Substitutions in a nanobody against a Salegentibacter DUF4138 domain-containing protein

The target, a DUF4138 domain-containing protein from Salegentibacter: MKTLCQIFIFTPFFLLGQEVYYSPFTETYPNIYRSEFEKINRRIVFEPNDVTIVTETQHGKDIEILNIRETRYMDDRLIILCQNRSKRKITIALPEEHEELLYIDYYYRSPTTNKKIQLRFHIEEMRLDPDEPIKTGNI

The starting nanobody, numbered sequentially along its chain: QVQLVESGGGLVRTGGSLRLSCAASGSLSRRDVFKWYRQAPGLQREWIATIYTSTKIDYASSVEGRFTGSRENEETVYLYLNNLEPEDTAVYYCEVLDLRRARLYWGQGTQVTVSS

Predicted complex (target, then binder):
Amino acid sequence: MKTLCQIFIFTPFFLLGQEVYYSPFTETYPNIYRSEFEKINRRIVFEPNDVTIVTETQHGKDIEILNIRETRYMDDRLIILCQNRSKRKITIALPEEHEELLYIDYYYRSPTTNKKIQLRFHIEEMRLDPDEPIKTGNI
Amino acid sequence: QVQLVESGGGLVRTGGSLRLSCAASGSLSRRDVFKWYRQAPGLQREWIATIYTSTKIDYASSVEGRFTGSRENEETVYLYLNNLEPEDTAVYYCEVLDLRRARLYWGQGTQVTVSS
Repeated sequence: MKTLCQIFIFTPFFLLGQEVYYSPFTETYPNIYRSEFEKINRRIVFEPNDVTIVTETQHGKDIEILNIRETRYMDDRLIILCQNRSKRKITIALPEEHEELLYIDYYYRSPTTNKKIQLRFHIEEMRLDPDEPIKTGNI
Repeated sequence: QVQLVESGGGLVRTGGSLRLSCAASGSLSRRDVFKWYRQAPGLQREWIATIYTSTKIDYASSVEGRFTGSRENEETVYLYLNNLEPEDTAVYYCEVLDLRRARLYWGQGTQVTVSS
């Protein structure tokens, strides 16, 4: 039974530290006819109460801290319902098969159009040590 | 550095089937992601499927249930086109996202023509 218990992707490393994922590409699904890829280096850091997303920009690092409000399993996915500091609702979704995480989905509603937007962070590397440096430049 | 070669296109009658293949000429990893697109004359390119693994494949709603993707290995994917209709006539393209190199590669496409 896979309910509100801590999932296996958090349990071994929650006791030893954070889980950190590195994503060099983000895919946006604003439109049912195509998706768009962007080269964007991100680190996604999972902690007991927060998901932190660090995005590399030309002006430095942008940091978004998502407070976890609820975790549930649905349709072979782990669903994490979050709020950011502006109290906007953000949903993070991971595929259930977590032995090798391929992507992390990030859902929000556009503040101007109210359309649901999906970002897919393609995962190149999973790291257990959050202090380890992000790979330099484009790969 | 990586070249993609699509094959398997052709002329087929309505209701027919085809198998498209996409083979990469360079080394890829199991984490690299293949996509299938199609583009009919005068239309925007349409996403068809994203192939992550042999068991994790996402489909556009327009083709779900009729098209099936598969991944043979790190460098080769297929797209099985079933119950084809004239509206499926397009050039079908393969794309790969090479995560380690942070690059996208595309093929030149293979023509699928569905006759009445």

Every structure and binding effect described here is a computed prediction, and none has been measured.

Round 1. Which label fits the predicted effect of isoleucine in place of Leu97, in the nanobody's CDR3: beneficial, detrimental or neutral?

Result: Neutral, so the starting design remains the parent, the best design so far and the basis for the next round. Leu97 lies against the target's Phe25, Phe37 and His122. Isoleucine keeps both phenylalanines but loses the histidine. It is as large and as hydrophobic as leucine, which probably explains why this aromatic patch accepts either.

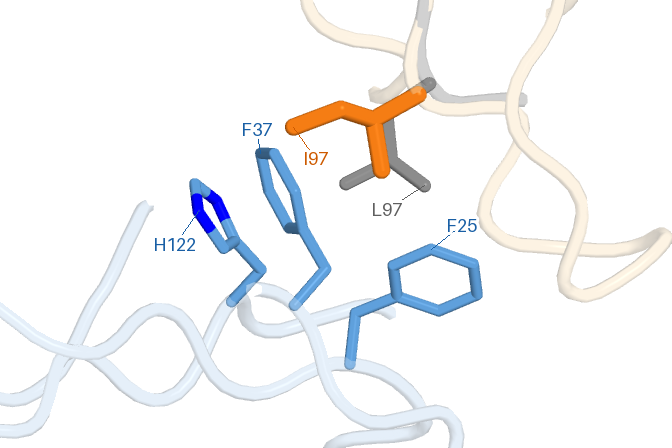
Isoleucine in place of Leu97 beside the target's Phe25, Phe37 and His122, with the old side chain gray, the new one orange and target residues blue. Dashes in these pictures mark polar contacts in a single prediction; the text goes by what most predictions agree on, which may be fewer bonds.

Round 2. Is tyrosine in place of the same Leu97 predicted to harm or help the complex?

Result: Harmful, by a wide margin, and the parent stays. Leucine's contacts with the target's Phe25, Phe37 and His122 give way to a complex that cannot be modelled with confidence. An aromatic ring might seem a natural partner for these residues, but tyrosine is longer, more rigid and polar at its tip, and may not fit the space.

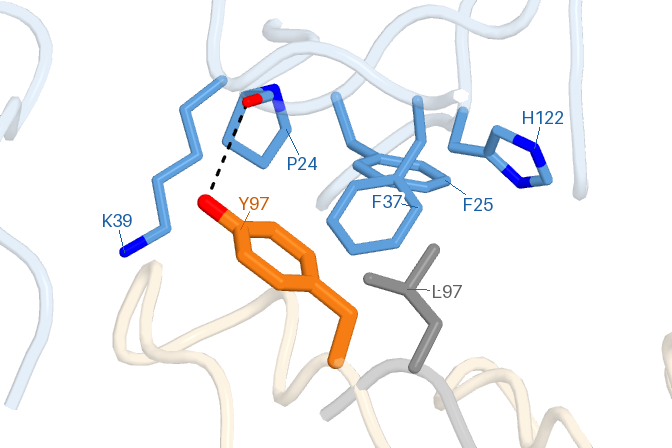
Tyrosine in place of Leu97, with the target's Phe25, Phe37, Lys39 and His122.

Round 3. Taken together, are glutamate in place of Arg30, in CDR1, and glutamate in place of Leu97 expected to be favourable or unfavourable for binding?

Result: Strongly unfavourable, and neither is kept. In the parent, Arg30 forms a salt bridge with the target's Glu100, while Leu97 sits on the aromatic patch. The variant has no reliable binding position. One substitution could turn attraction into repulsion and the other could bury a charge among hydrophobic rings, but their shares of the loss cannot be separated.

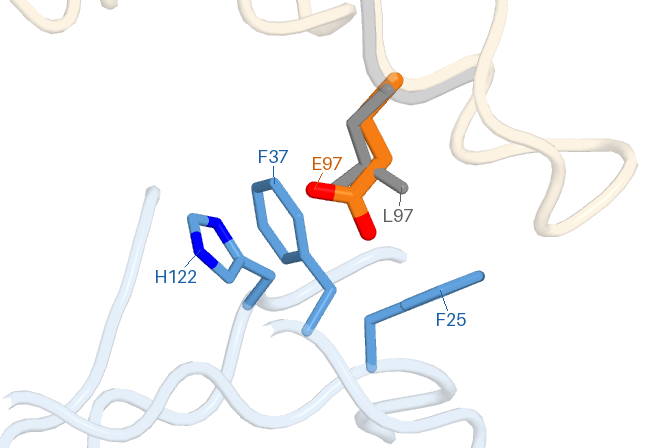
Glutamate in place of Leu97, laid onto the parent's pose, with the target's Phe25, Phe37 and His122.

Round 4. Is the predicted effect of isoleucine in place of Leu99, in CDR3, beneficial, detrimental or neutral?

Result: Beneficial, and this variant becomes the parent. Leu99 touches the target's Pro24 and Glu124. Isoleucine keeps those and adds Phe25 and His122, perhaps because branching closer to the backbone puts its bulk nearer their rings.

The rest of the interface shifts too. The nanobody's Tyr37 and Gln44 meet the target's Arg34 and Tyr33, respectively, and its Trp47 gains a backbone hydrogen bond with the target's Ile32. Meanwhile Leu97 lets go of the target's Phe37 and His122, and Ala102 loses its backbone hydrogen bond to the target's Lys39.

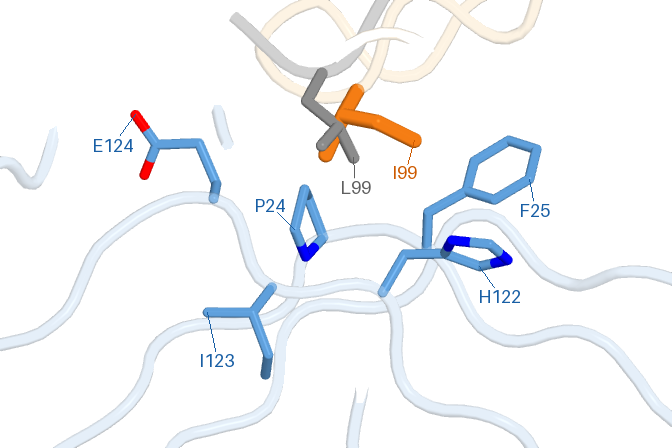
Isoleucine in place of Leu99, with the target's Pro24, Phe25, His122 and Glu124.

Round 5. Does glutamate in place of Tyr52, in CDR2, harm or help the modelled complex?

Result: Very harmful, so Tyr52 stays. The tyrosine rests against the target's Leu102 and Tyr103 and hydrogen bonds to its Arg120. With glutamate, the prediction finds no convincing placement for the nanobody. An acid could in principle pair with the arginine, but it is probably a poor replacement for a ring against the hydrophobic neighbours.

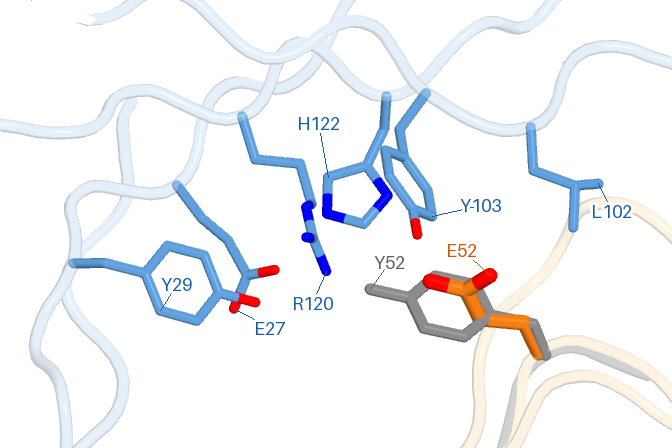
Glutamate in place of Tyr52, laid onto the parent's pose, with the target's Leu102, Tyr103 and Arg120.

Round 6. Is leucine in place of Tyr52 predicted to be favourable or unfavourable for binding?

Result: Strongly unfavourable, and the parent is unchanged. Again the binding position becomes uncertain. Leucine is hydrophobic enough for the target's Leu102 and Tyr103, but it has neither a flat ring nor a hydroxyl to offer Arg120. Hydrophobicity alone appears insufficient here.

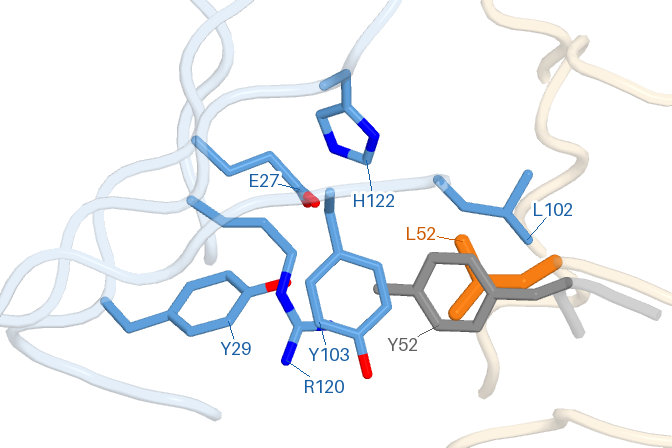
Leucine in place of Tyr52, with the target's Leu102, Tyr103, Arg120 and His122.

Round 7. How should we label the predicted effect of phenylalanine in place of Lys56, also in CDR2: beneficial, detrimental or neutral?

Result: Beneficial, and Phe56 joins Ile99 in the new parent. The lysine touches only the target's Tyr103, whereas phenylalanine spreads across Pro95, Leu102 and Tyr103. A broad nonpolar ring plausibly covers this surface better than a flexible, charged chain. The gain comes even though the nanobody's Asp58 loses its salt bridge with the target's Arg120, and the new contacts made by Tyr37 and Trp47 in round 4 disappear.

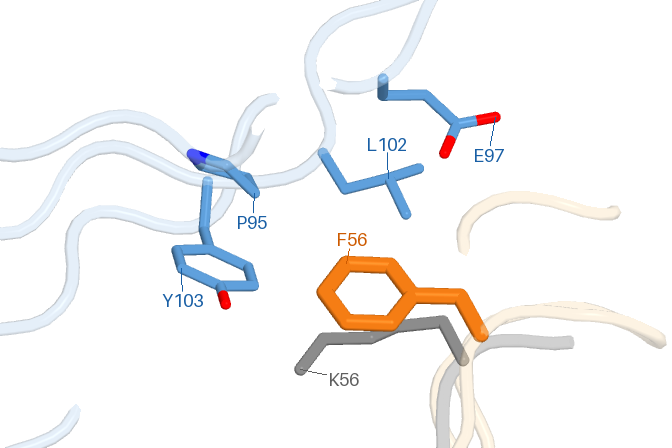
Phenylalanine in place of Lys56, with the target's Pro95, Glu97, Leu102 and Tyr103.

Round 8. Is arginine in place of Leu97 expected to be harmful or helpful to the complex?

Result: Very harmful, and Leu97 stays. In this parent the leucine contacts the target's Phe25 and Phe37, while the arginine variant cannot be placed dependably. Arginine can stack on aromatic rings, but it is long and charged. Together with the earlier rounds, this suggests a site suited to a compact, nonpolar side chain.

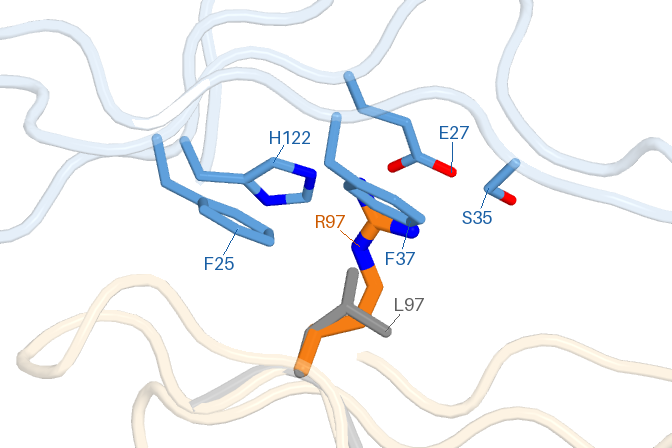
Arginine in place of Leu97, laid onto the parent's pose, with the target's Phe25, Glu27, Phe37 and His122.

Round 9. Would tyrosine in place of Ala102, in CDR3, be favourable or unfavourable for predicted binding?

Result: Strongly unfavourable, so the parent stands. Ala102 nestles against the target's Phe25 and Lys39, and with tyrosine no trustworthy complex emerges. If a methyl group already reaches the target, there may be little room for a whole ring.

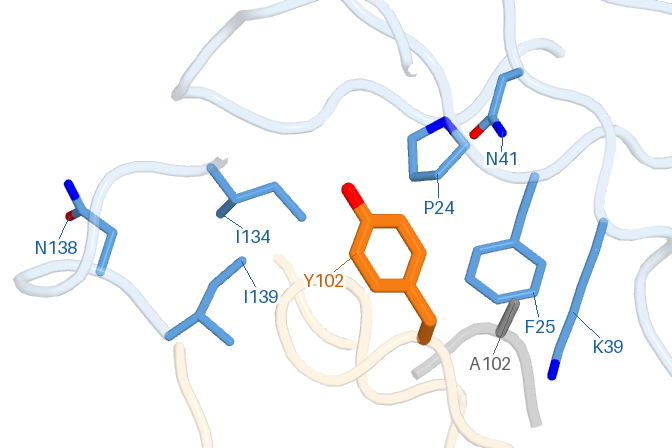
Tyrosine in place of Ala102, with the target's Pro24, Phe25, Lys39 and Asn41.

Round 10. Which label suits the modelled effect of leucine in place of Ile99, the starting residue restored now that Phe56 is present: beneficial, detrimental or neutral?

Result: Detrimental, and greatly so; Ile99 is retained. Isoleucine reaches the target's Pro24, Phe25 and His122, but leucine reaches only Pro24. The nanobody's Arg31 and Arg100 also lose packing against the target's Glu100 and Glu124, respectively. Contacts gained elsewhere, including the bridge from Asp58 to the target's Arg120, do not compensate. As in round 4, the position of the branch seems to matter.

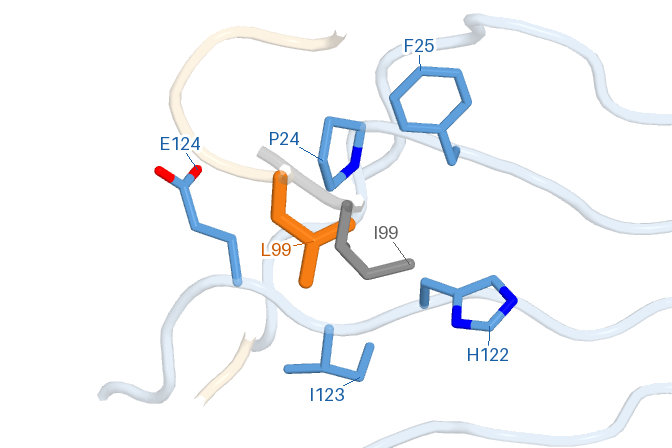
Leucine in place of Ile99, with the target's Pro24, Phe25, His122 and Glu124.

Round 11. Is alanine in place of Tyr52 predicted to harm or help the complex?

Result: Very harmful, and it is not carried forward. The model no longer settles on a credible arrangement of the two proteins. Alanine removes both the ring that lies against the target's Leu102 and Tyr103 and the hydroxyl available to Arg120, so the tyrosine probably supplies support that a small residue cannot.

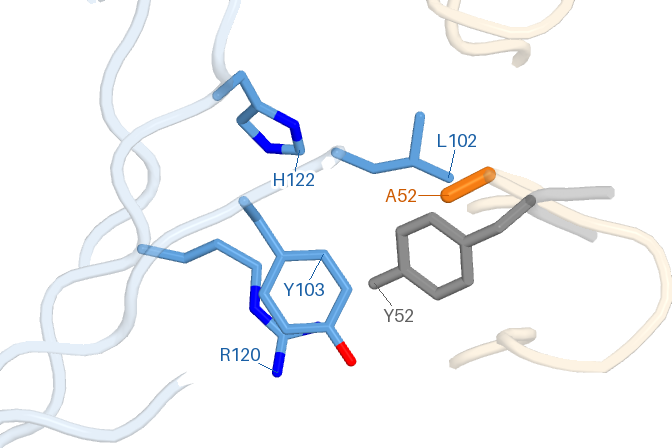
Alanine in place of Tyr52, with the target's Leu102, Tyr103, Arg120 and His122.

Round 12. Are glutamate in place of Arg103 and isoleucine in place of Leu104, both in CDR3, expected to be favourable or unfavourable for binding as a pair?

Result: Favourable, and both enter the parent. The nanobody's residue 103 only grazes the target's Phe25, before and after, and residue 104 lies against Phe25 and Phe37 in both designs. The contacts therefore do not explain the gain. The charge reversal or the altered branching could contribute, but neither is tested alone.

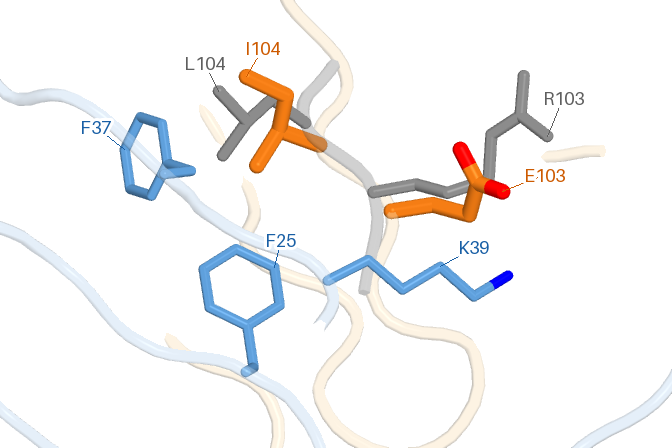
Isoleucine in place of Leu104 and glutamate in place of Arg103, with the target's Phe25, Phe37 and Lys39.

Round 13. Is the combined predicted effect of asparagine in place of Phe56 and tryptophan in place of Ala102 beneficial, detrimental or neutral?

Result: Heavily detrimental, and both are dropped. In the parent, Phe56 covers the target's Pro95, Glu97, Leu102 and Tyr103, and Ala102 sits by its Phe25 and Lys39. The variant's position on the target is unresolved. Asparagine gives up a broad nonpolar face, and tryptophan may crowd the site as tyrosine seems to in round 9. Either or both could be responsible.

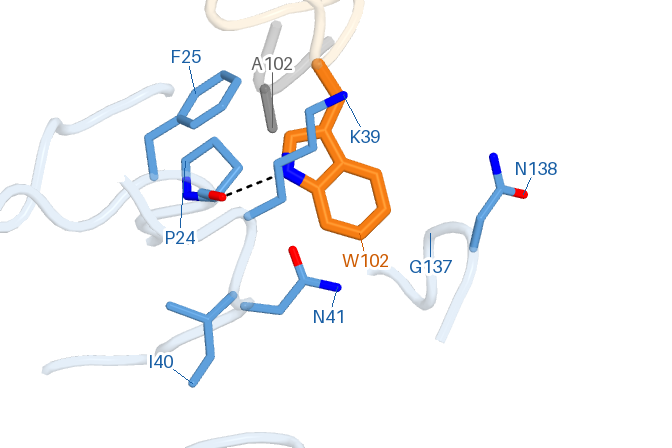
Tryptophan in place of Ala102, with the target's Pro24, Phe25, Lys39 and Asn41.

Round 14. Do methionine in place of Tyr52 and lysine in place of Phe56 together harm or help the modelled complex?

Result: Very harmful, so both aromatic residues stay. Methionine keeps the target's Tyr103 but loses Leu102 and the hydrogen bond to Arg120. Lysine also keeps only Tyr103, and brings its positive charge close to that arginine. In CDR3, Leu97, Arg100 and Ala102 each lose packing, although Ala102 regains its backbone hydrogen bond and CDR2's Asp58 its salt bridge. Thinner coverage and charge repulsion are plausible causes, with no way to divide the loss between the substitutions.

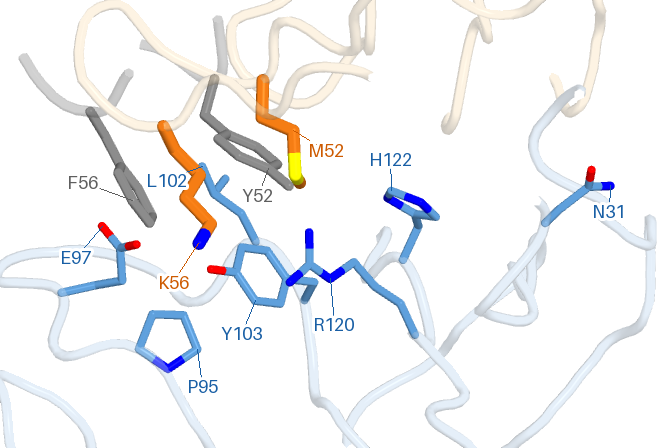
Methionine in place of Tyr52 and lysine in place of Phe56, with the target's Pro95, Leu102, Tyr103 and Arg120.

Round 15. With Glu103 and Ile104 now in the parent, is leucine in place of Ile99 predicted to be favourable or unfavourable for binding?

Result: Strongly unfavourable, and Ile99 stays. Leucine holds on to the target's Pro24, Phe25 and Glu124 but misses His122. The nanobody's Trp47, Phe56 and Ala102 lose touch with the target's Ile32, Pro95 and Lys39, respectively, while Tyr52, Asp58 and Glu95 gain contacts. The local change looks modest for so large a loss, but in every comparison at this position only isoleucine reaches His122.

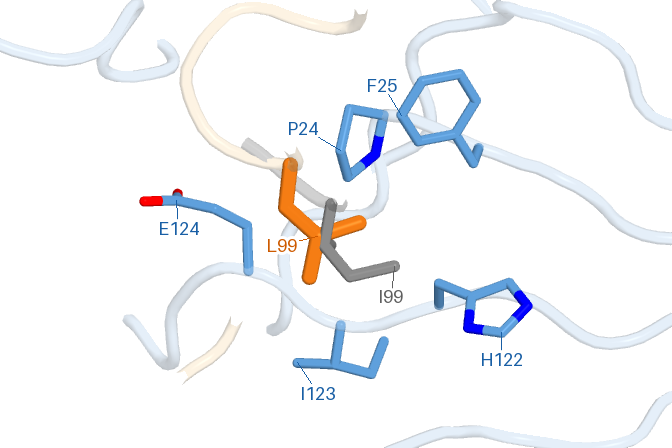
Leucine in place of Ile99, with the target's Pro24, Phe25, His122 and Glu124.

The best design overall is the parent from round 12, which differs from the start by Phe56, Ile99, Glu103 and Ile104. It is predicted to bind far better than the starting nanobody, through a confidently modelled interface.

Its sequence: QVQLVESGGGLVRTGGSLRLSCAASGSLSRRDVFKWYRQAPGLQREWIATIYTSTFIDYASSVEGRFTGSRENEETVYLYLNNLEPEDTAVYYCEVLDIRRAEIYWGQGTQVTVSS

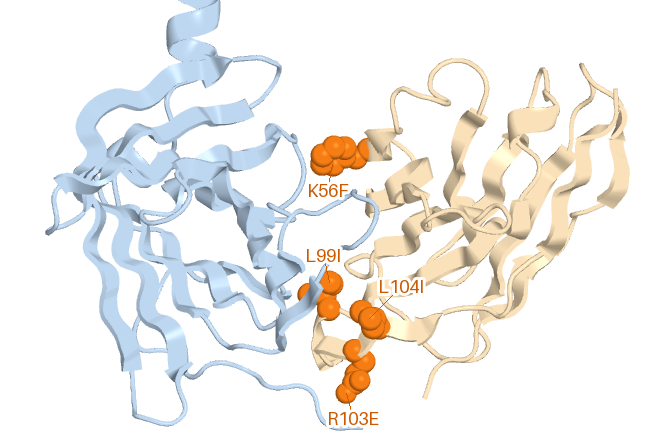
The whole final complex, with the target pale blue, the nanobody pale orange and the side chains that differ from the start as orange spheres.

What, then, does this target want from a binder? Around its Phe25 and Phe37, the predictions favour compact hydrophobic side chains in CDR3: leucine or isoleucine at 97, a small alanine at 102, and specifically isoleucine over leucine at 99, where it also reaches the target's His122. Ile104 lies on the same patch, though its benefit is seen only together with Glu103.

Over the target's Leu102 and Tyr103, they favour aromatic rings in CDR2: tyrosine at 52, which also hydrogen bonds to the target's Arg120, and phenylalanine at 56. In CDR1, Arg30 and Arg31 pair with the target's Glu100, and Lys35 with its Glu27. These salt bridges persist in the best design, although none is tested on its own.

The predictions argue against bulk or charge at the nanobody's position 97, large rings at 102, and giving up either CDR2 ring. They also caution against counting on a single salt bridge, since the one from Asp58 returns in several much poorer designs and is absent from the best.